Student: Which surface of the target does this binder cover?

Tutor: The target is a bacterial MarR family transcriptional regulator. Our 73-residue minibinder lays two helices and their connecting loop across an arginine-rich helix, with leucines toward one end of the site and a tryptophan toward the other. All structures and binding effects here come from computed models of the complex, not from measurements.

Student: Here is the target sequence: MDDESTHEPTLEDFALAISLLVRRIRADAPPELREFSWTQKAVLTRLEKEGAMTSADLARAERIKPQSMSSAIASLVTMGLIERHAHPTDGRQMLIKLSAKGTKLRRTTREAKHAWLAQAITRLNKQEQALLFKAGALIARMVEDERD

And the starting binder: SNMSPEERKRRIKNYKFLKANFLLDKAATIRNGEKGLKEGSLSDAQIAEYYEQMAQFKMEKLALKALKKLLSQ

Co-folded model of the target and the binder:
């Protein structure tokens, strides 16, 4: 007996589903992140990854004009998200690092992404989970393919 | 096709949530990107990222429209 409704997913269907998934993951990000400038976000990400840095190091690493970096750092200090500390070997420089509040904001952002996705996956049956994880591995491989 | 009234209501609510979130993110991205462009405060990498995000928002808009259409059937 023929199926009443036969639907084969198109490439377009797949691409749109991926877009919706990404949108849903982003939806749980802390809303205060919307108020940060691009340079402020870059500073927070760099300090989280690499630890304390001078303003000059940050400007160099991000390839941002020193005046723009200095302005972004001042604003983040005012927000309480980063702190200035004396440089351990050069008293003329200040090291910039995440504050406790800044560290918590970064941790909360990562946890929000993981928490929703993990919970959403638990609502799938075992066969669906296995399929989804295989699809994820395929996607990762496709993205990582070299283009010599 | 044979979606219960309760399931349709839940999906419409989810669509509205995603749409509102998308609009807020897009508005903030435009505001901050245009400010950075005007001030000359963005790196070349950040400028490229801004235009890439704008292109991505166009794709997300299409995805949300497709979702809305399915809920209207």
């Amino acid at each position: 007996m023929d199926d009443e409704s036969t639907h084969e997913p198109t490439l377009e269907d797949f691409a749109l589903a991926i877009s919706l998934l990404v949108r849903r993951i982003r939806a749980d990000a802390p809303p205060e992140l919307r108020e940060f400038s691009w340079t402020q976000k870059a500073v927070l990400t760099r300090l989280e990854k690499e630890g304390a840095m001078t303003s000059a190091d940050l400007a160099r690493a991000e390839r941002i004009k020193p005046q723009s970096m200095s302005s972004a750092i001042a604003s983040l200090v005012t927000m309480g998200l980063i702190e200035r500390h004396a440089h351990p070997t050069d008293g003329r420089q200040m090291l910039i690092k995440l504050s406790a509040k800044g560290t918590k904001l970064r941790r909360t952002t990562r946890e929000a992404k993981h928490a929703w996705l993990a919970q959403a996956i638990t609502r799938l049956n075992k066969q669906e989970q296995a399929l989804l994880f295989k699809a994820g591995a395929l996607i990762a491989r496709m993205v990582e393919d070299e283009r010599d | 096709s044979n979606m219960s009234p309760e399931e349709r209501k839940r999906r419409i609510k989810n669509y509205k949530f995603l749409k509102a979130n998308f609009l807020l993110d897009k508005a903030a991205t435009i505001r901050n990107g245009e400010k950075g462009l005007k001030e000359g405060s963005l790196s070349d990498a950040q400028i490229a990222e801004y235009y890439e995000q704008m292109a991505q928002f166009k794709m997300e808009k299409l995805a949300l429209k497709a979702l809305k259409k399915l809920l209207s059937q």

Each variant is compared with the incumbent, the best design so far. What do the binder substitutions Asn21Asp, Asp25Asn and Leu64Pro do?

Tutor: This variant is predicted to bind far worse, with no reliable placement. Asn21 hydrogen-bonds to target Arg23, and Asp25 forms salt bridges with target Arg23 and Arg34. Moving the charge may spoil that arrangement, while proline probably distorts the second helix where Leu64 meets target Leu20.

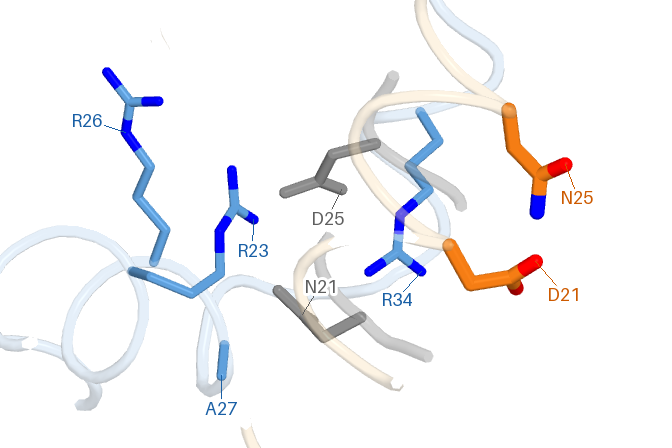
Asn21Asp and Asp25Asn overlaid on the incumbent's pose near target Arg23 and Arg34, with old side chains gray, new ones orange and target residues blue. The close-ups each come from a single predicted structure, whose polar contacts are dashed; some don't hold up in repeat predictions, and the text doesn't count them.

Student: What about Phe17Tyr, Ser43Leu and Leu62Gln?

Tutor: The predicted effect is strongly negative, and the pose is uncertain. In the incumbent, Phe17 rests against target Arg24 and Ala27, while Ser43 and Leu62 only graze the target. These contacts don't explain so large a loss.

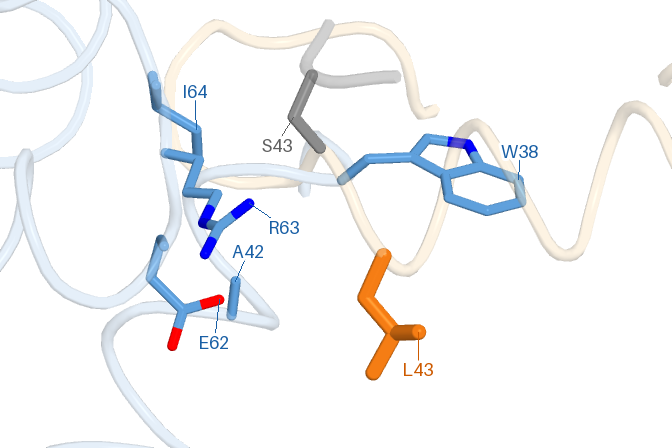
Ser43Leu overlaid on the incumbent's pose near target Glu62, Arg63 and Ile64.

Student: And Phe22Leu, Tyr50Glu and Ala63Leu?

Tutor: That is expected to be a much weaker binder, without a dependable pose. It removes the rings lying against target Arg23 and Trp38 and enlarges an alanine facing target Leu16 and Leu20. Lost packing and crowding are both plausible.

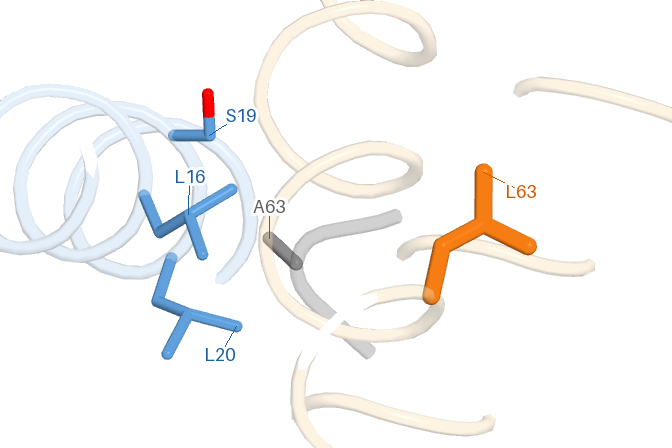
Ala63Leu overlaid on the incumbent's pose near target Leu16 and Leu20.

Student: Suppose Ala63Leu comes with Leu18Arg and Glu60Arg.

Tutor: Predicted binding is far worse, and no clear pose emerges. Leu18 lies against target Arg23 and Arg24, and Glu60 pairs with target Arg23 and Arg26. Arginines at those positions would probably be repelled.

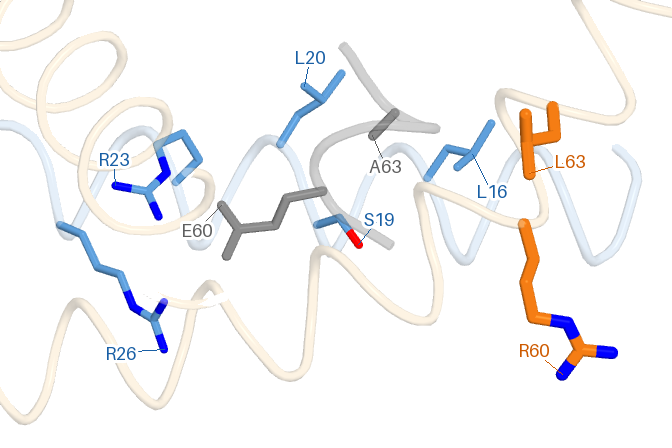
Ala63Leu and Glu60Arg overlaid on the incumbent's pose near target Leu20, Arg23 and Arg26.

Student: How do Leu24Gly, Met59Leu and Ala63Arg fare?

Tutor: The modelled interface deteriorates sharply. Gly24 loses most of leucine's contact with target Arg34, and Arg63 leaves the target's leucines, presumably a poor home for a charge. Binder Thr29 gains contact with target Trp38, but Asn21 loses its hydrogen bond to target Arg23.

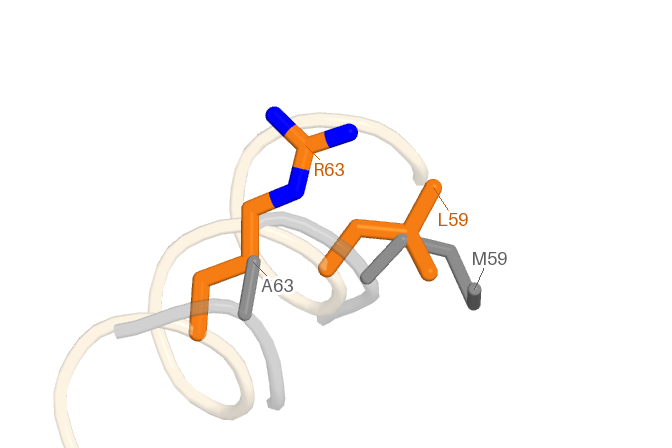
Ala63Arg and Met59Leu, with the incumbent overlaid on the variant's pose.

Student: What of Leu18Tyr, Ser41Tyr and Gln53Tyr?

Tutor: This variant is predicted to bind much more weakly and cannot be placed reliably. The rings may be too bulky where Leu18 meets the target's arginines, Ser41 skims target Ile64 or Gln53 touches target Trp38.

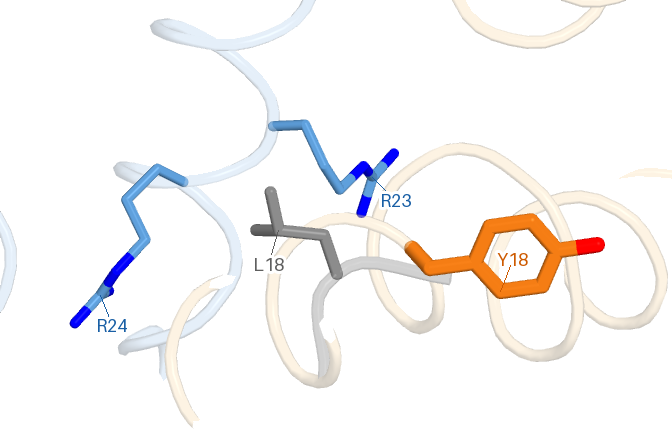
Leu18Tyr overlaid on the incumbent's pose near target Arg23 and Arg24.

Student: And Phe17Leu, Phe22Leu and Gln46Met?

Tutor: The predicted effect is strongly negative, leaving no trustworthy pose. The phenylalanines lie against target Arg24 and Arg23, and flat rings may suit arginine better than leucine does. But Gln46, beside target Trp38 and Ile64, changes too, so the cause isn't isolated.

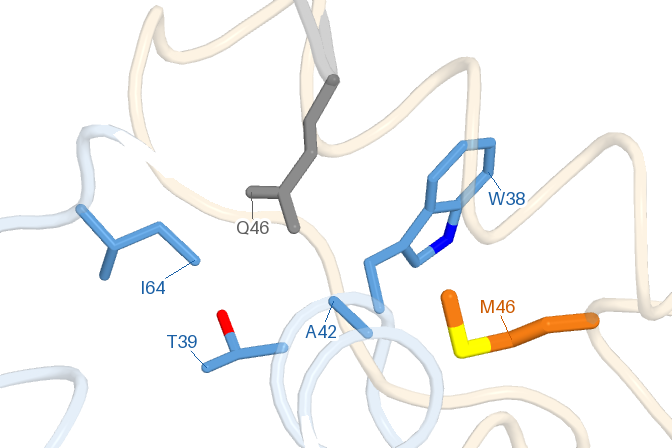
Gln46Met overlaid on the incumbent's pose near target Trp38 and Ile64.

Student: What happens with Asn21Thr, Leu64Ala and Ala66Gly?

Tutor: A far weaker binder is expected, with its placement unresolved. Threonine may not reproduce the hydrogen bond to target Arg23, alanine offers target Leu20 less surface, and glycine tends to loosen helices.

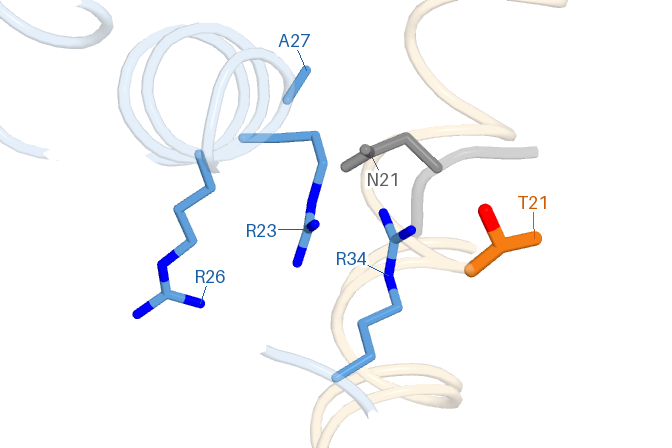
Asn21Thr overlaid on the incumbent's pose near target Arg23 and Ala27.

Student: How about Asn21Ser, Asn32His and Leu70Ala?

Tutor: This variant is predicted to bind better and replaces the starting design as incumbent. Ser21 keeps the hydrogen bond to target Arg23 and adds one involving backbone. His32 preserves asparagine's hydrogen bonds to the backbone of target Arg34 and Phe36, and also nestles against target Glu35, Phe36 and Ser37. Position 70 makes no lasting contact either way. Adding packing without sacrificing hydrogen bonds may be the benefit, though no substitution is tested alone.

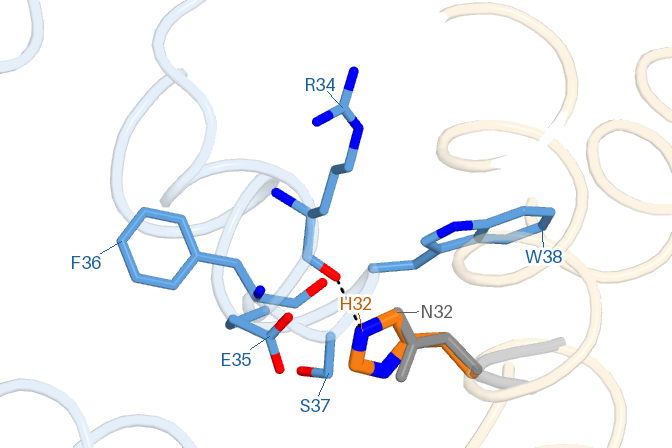
Asn32His beside target Arg34, Glu35, Phe36 and Ser37.

Student: From there, what do Phe22Leu, Tyr50Trp and Leu64Phe do?

Tutor: The modelled interface deteriorates. All three keep their target partners, Arg23, Trp38 and Leu20 respectively. Phe64 also reaches target Arg23, while binder Asp25 stops packing against it, so that arginine's surroundings may be disturbed.

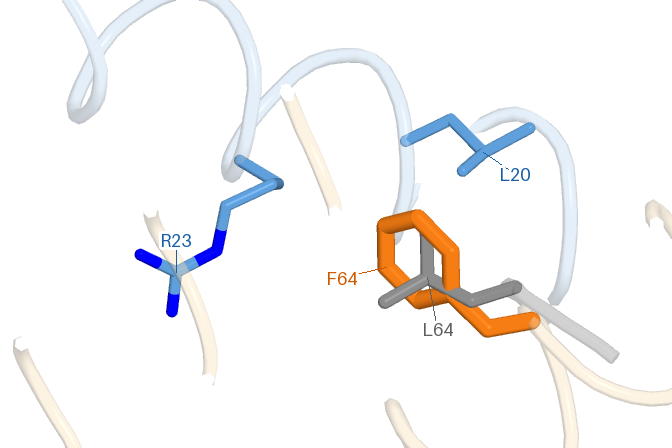
Leu64Phe beside target Leu20 and Arg23.

Student: And Leu18Tyr, Phe22Tyr and Glu60Gln?

Tutor: Much weaker binding is predicted. Tyr22 still meets target Arg23, but Tyr18 loses it, and neutral Gln60 gives up the salt bridges to target Arg23 and Arg26. Binder Leu64 also slips off target Leu20. The missing charge is a likely contributor.

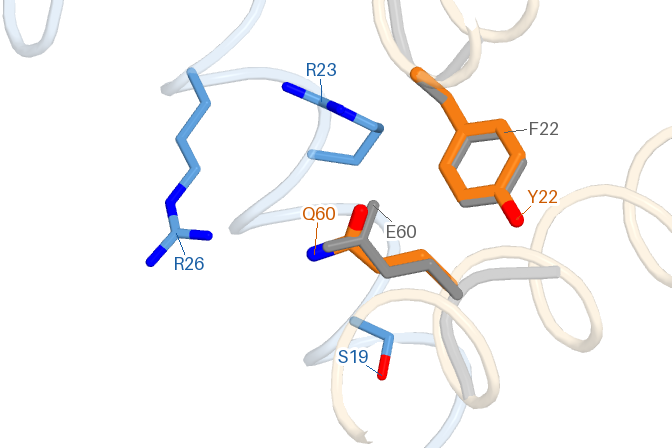
Glu60Gln and Phe22Tyr beside target Ser19, Arg23 and Arg26.

Student: What about Gln46Met, Glu52Gln and Gln53Glu?

Tutor: The modelled interface improves, and all three substitutions pass into the incumbent. Where Gln46 by now packs only against target Trp38, Met46 also reaches target Ile64. Glu53 trades contact with that tryptophan for a salt bridge to target Arg26, and position 52 stays off the interface. Both new contacts make chemical sense, but Gln46Met also appears in an earlier losing variant, so it guarantees nothing.

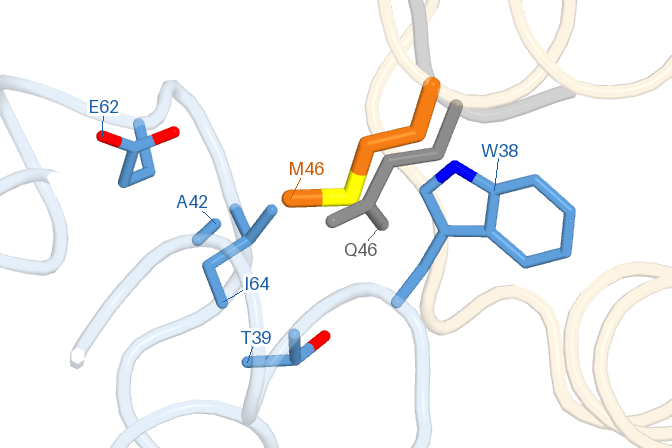
Gln46Met beside target Trp38 and Ile64.

Student: How do Asp25Glu, Glu53Asn and Leu64Tyr compare?

Tutor: The variant is predicted to bind far worse. The longer Glu25 bridges target Arg23 and Arg26 instead of Arg23 and Arg34. Binder positions 53 and 60 lose their bridges to target Arg26, and Ser21 loses a hydrogen bond to target Arg23. Tyr64 gains packing against target Leu20, apparently too little to offset the rearranged network.

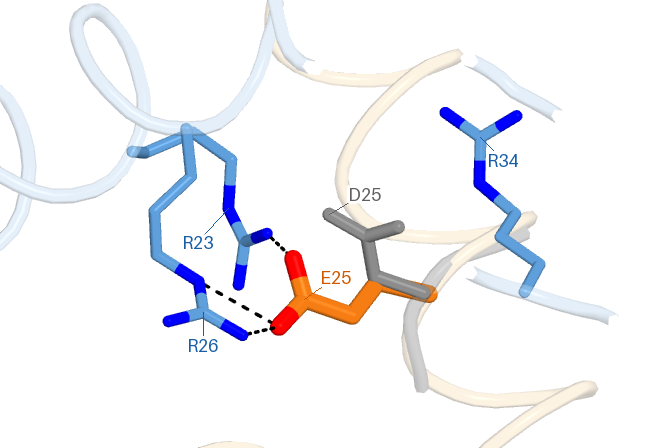
Asp25Glu beside target Arg23, Arg26 and Arg34.

Student: And Phe17Asn, Leu18Ile and Leu64Gly?

Tutor: Their predicted effect is strongly negative. Asn17 and Gly64 make no stable contact, Ile18 shifts from target Arg23 toward Ala27, and binder Ser21 and Asp25 lose bonds to that arginine. Perhaps Phe17 and Leu18 help hold the first helix in register.

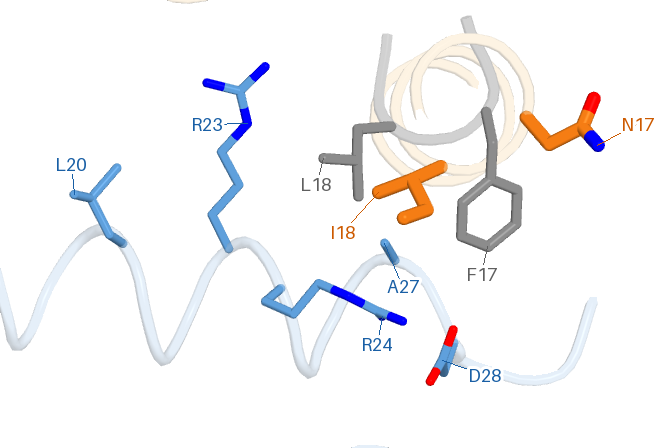
Leu18Ile and Phe17Asn beside target Arg23, Arg24 and Ala27.

Student: What comes of Arg31Lys, Phe57Asn and Ala63Val?

Tutor: The modelled interface deteriorates greatly. Lys31 gains a salt bridge to target Glu35, and Val63 still meets the target's leucines. However, Asn57 loses phenylalanine's light touch on target Arg23 and Arg26, and bonds from binder Ser21 and Glu60 to those arginines disappear. The damage may therefore be indirect.

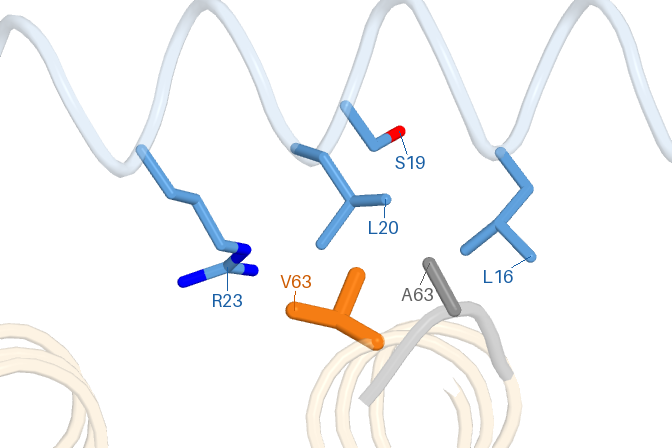
Ala63Val beside target Leu16 and Leu20.

Student: How about Leu18Ala, Glu49Ser and Met59Leu?

Tutor: This is expected to be a weaker binder. Ala18 only brushes target Arg23 and Arg24, and position 59 remains marginal. Ser49 gains contact with target Trp38 and binder Asn14 with target Arg24, but binder Arg10 approaches the like-charged target Arg123. Lost packing and repulsion may outweigh the gains.

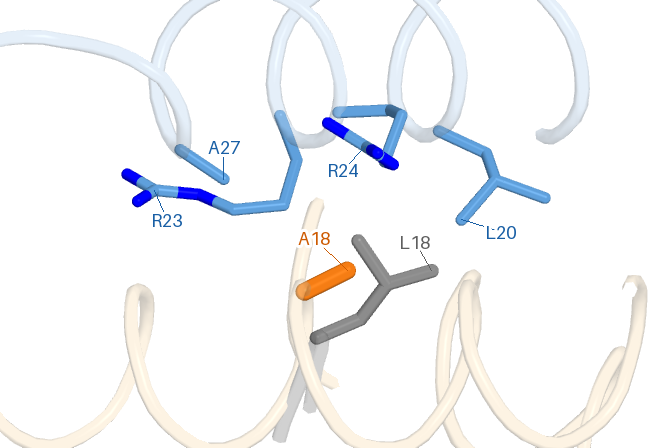
Leu18Ala beside target Arg23 and Arg24.

Student: And Phe22Tyr, Met46Lys and Glu49Ala?

Tutor: The predicted effect is negative. Contacts at positions 22 and 49 hardly change. Lys46 exchanges packing against target Trp38 and Ile64 for a salt bridge with target Glu62, and binder Ser43 loses target Arg63. That suggests nonpolar contact is worth more here than a charge pair.

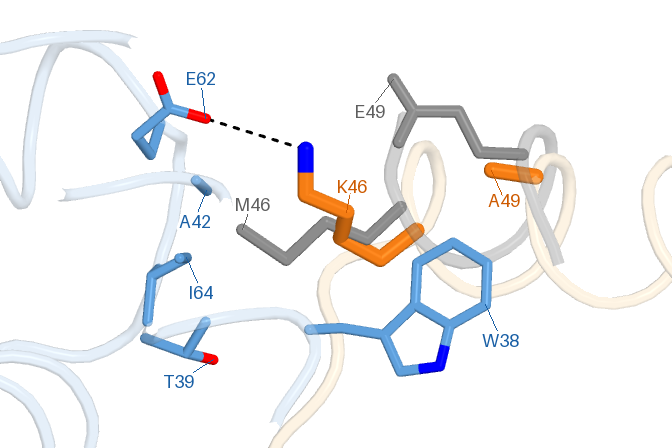
Met46Lys and Glu49Ala beside target Trp38, Glu62 and Ile64.

Student: What do Phe17Asp, Leu18Lys and His32Phe give?

Tutor: A much weaker binder is expected, with no credible pose. Charges replace the nonpolar pair lying against target Arg24, and phenylalanine's ring cannot hydrogen-bond to the target backbone as histidine's can. Either change could matter.

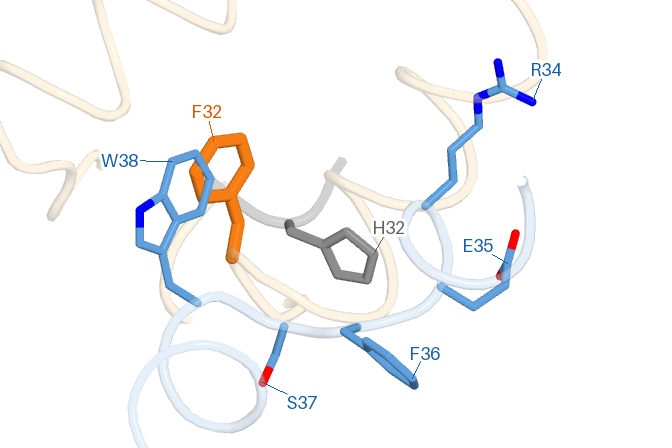
His32Phe overlaid on the incumbent's pose near target Arg34 and Phe36.

Student: And Leu18Lys, Ser41Asp and Phe57Tyr?

Tutor: That variant is predicted to bind far more weakly, and its position is unclear. Ser41 and Phe57 make only glancing contacts, whereas Leu18 sits against target Arg23 and Arg24, which would plausibly repel lysine.

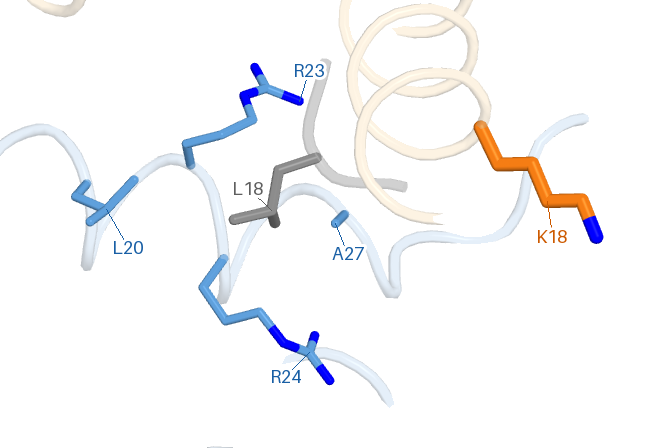
Leu18Lys overlaid on the incumbent's pose near target Arg23 and Arg24.

Student: Which design comes out best overall?

Tutor: The incumbent carrying Asn21Ser, Asn32His, Gln46Met, Glu52Gln, Gln53Glu and Leu70Ala. It is predicted to bind far better than the starting design, and its interface is modelled with confidence.

Its sequence is: SNMSPEERKRRIKNYKFLKASFLLDKAATIRHGEKGLKEGSLSDAMIAEYYQEMAQFKMEKLALKALKKALSQ

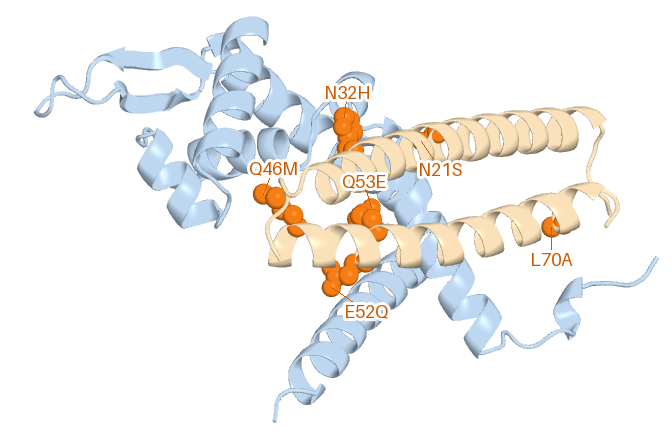
The whole final complex, with the target pale blue, the binder pale orange and side chains that differ from the start as orange spheres.

Student: So what does this target want from a binder?

Tutor: The substitutions come in groups, so preferences at single positions are inferences. The predictions favor well-placed acids facing target Arg23, Arg26 and Arg34: aspartate at binder position 25 and glutamates at 53 and 60, supported by a small hydrogen-bonding serine at 21. Around them, they favor nonpolar Phe17, Leu18 and Phe22 against the target's arginines, which offer surfaces for packing as well as charge.

Toward the binder's loop, they favor His32, which both hydrogen-bonds and packs, and Leu42, Met46 and Tyr50 around target Trp38. At the other end, a small Ala63 and a nonpolar Leu67 cover the target's leucines.

They disfavor variants that put positive charge at 18, 46 or 60, neutralize the interface acids, enlarge Ala63, replace the nonpolar residues at 17, 18 and 22, or put proline or glycine into the helices. Above all, the predictions favor adding contacts while the bonds to target Arg23 and Arg26 stay intact.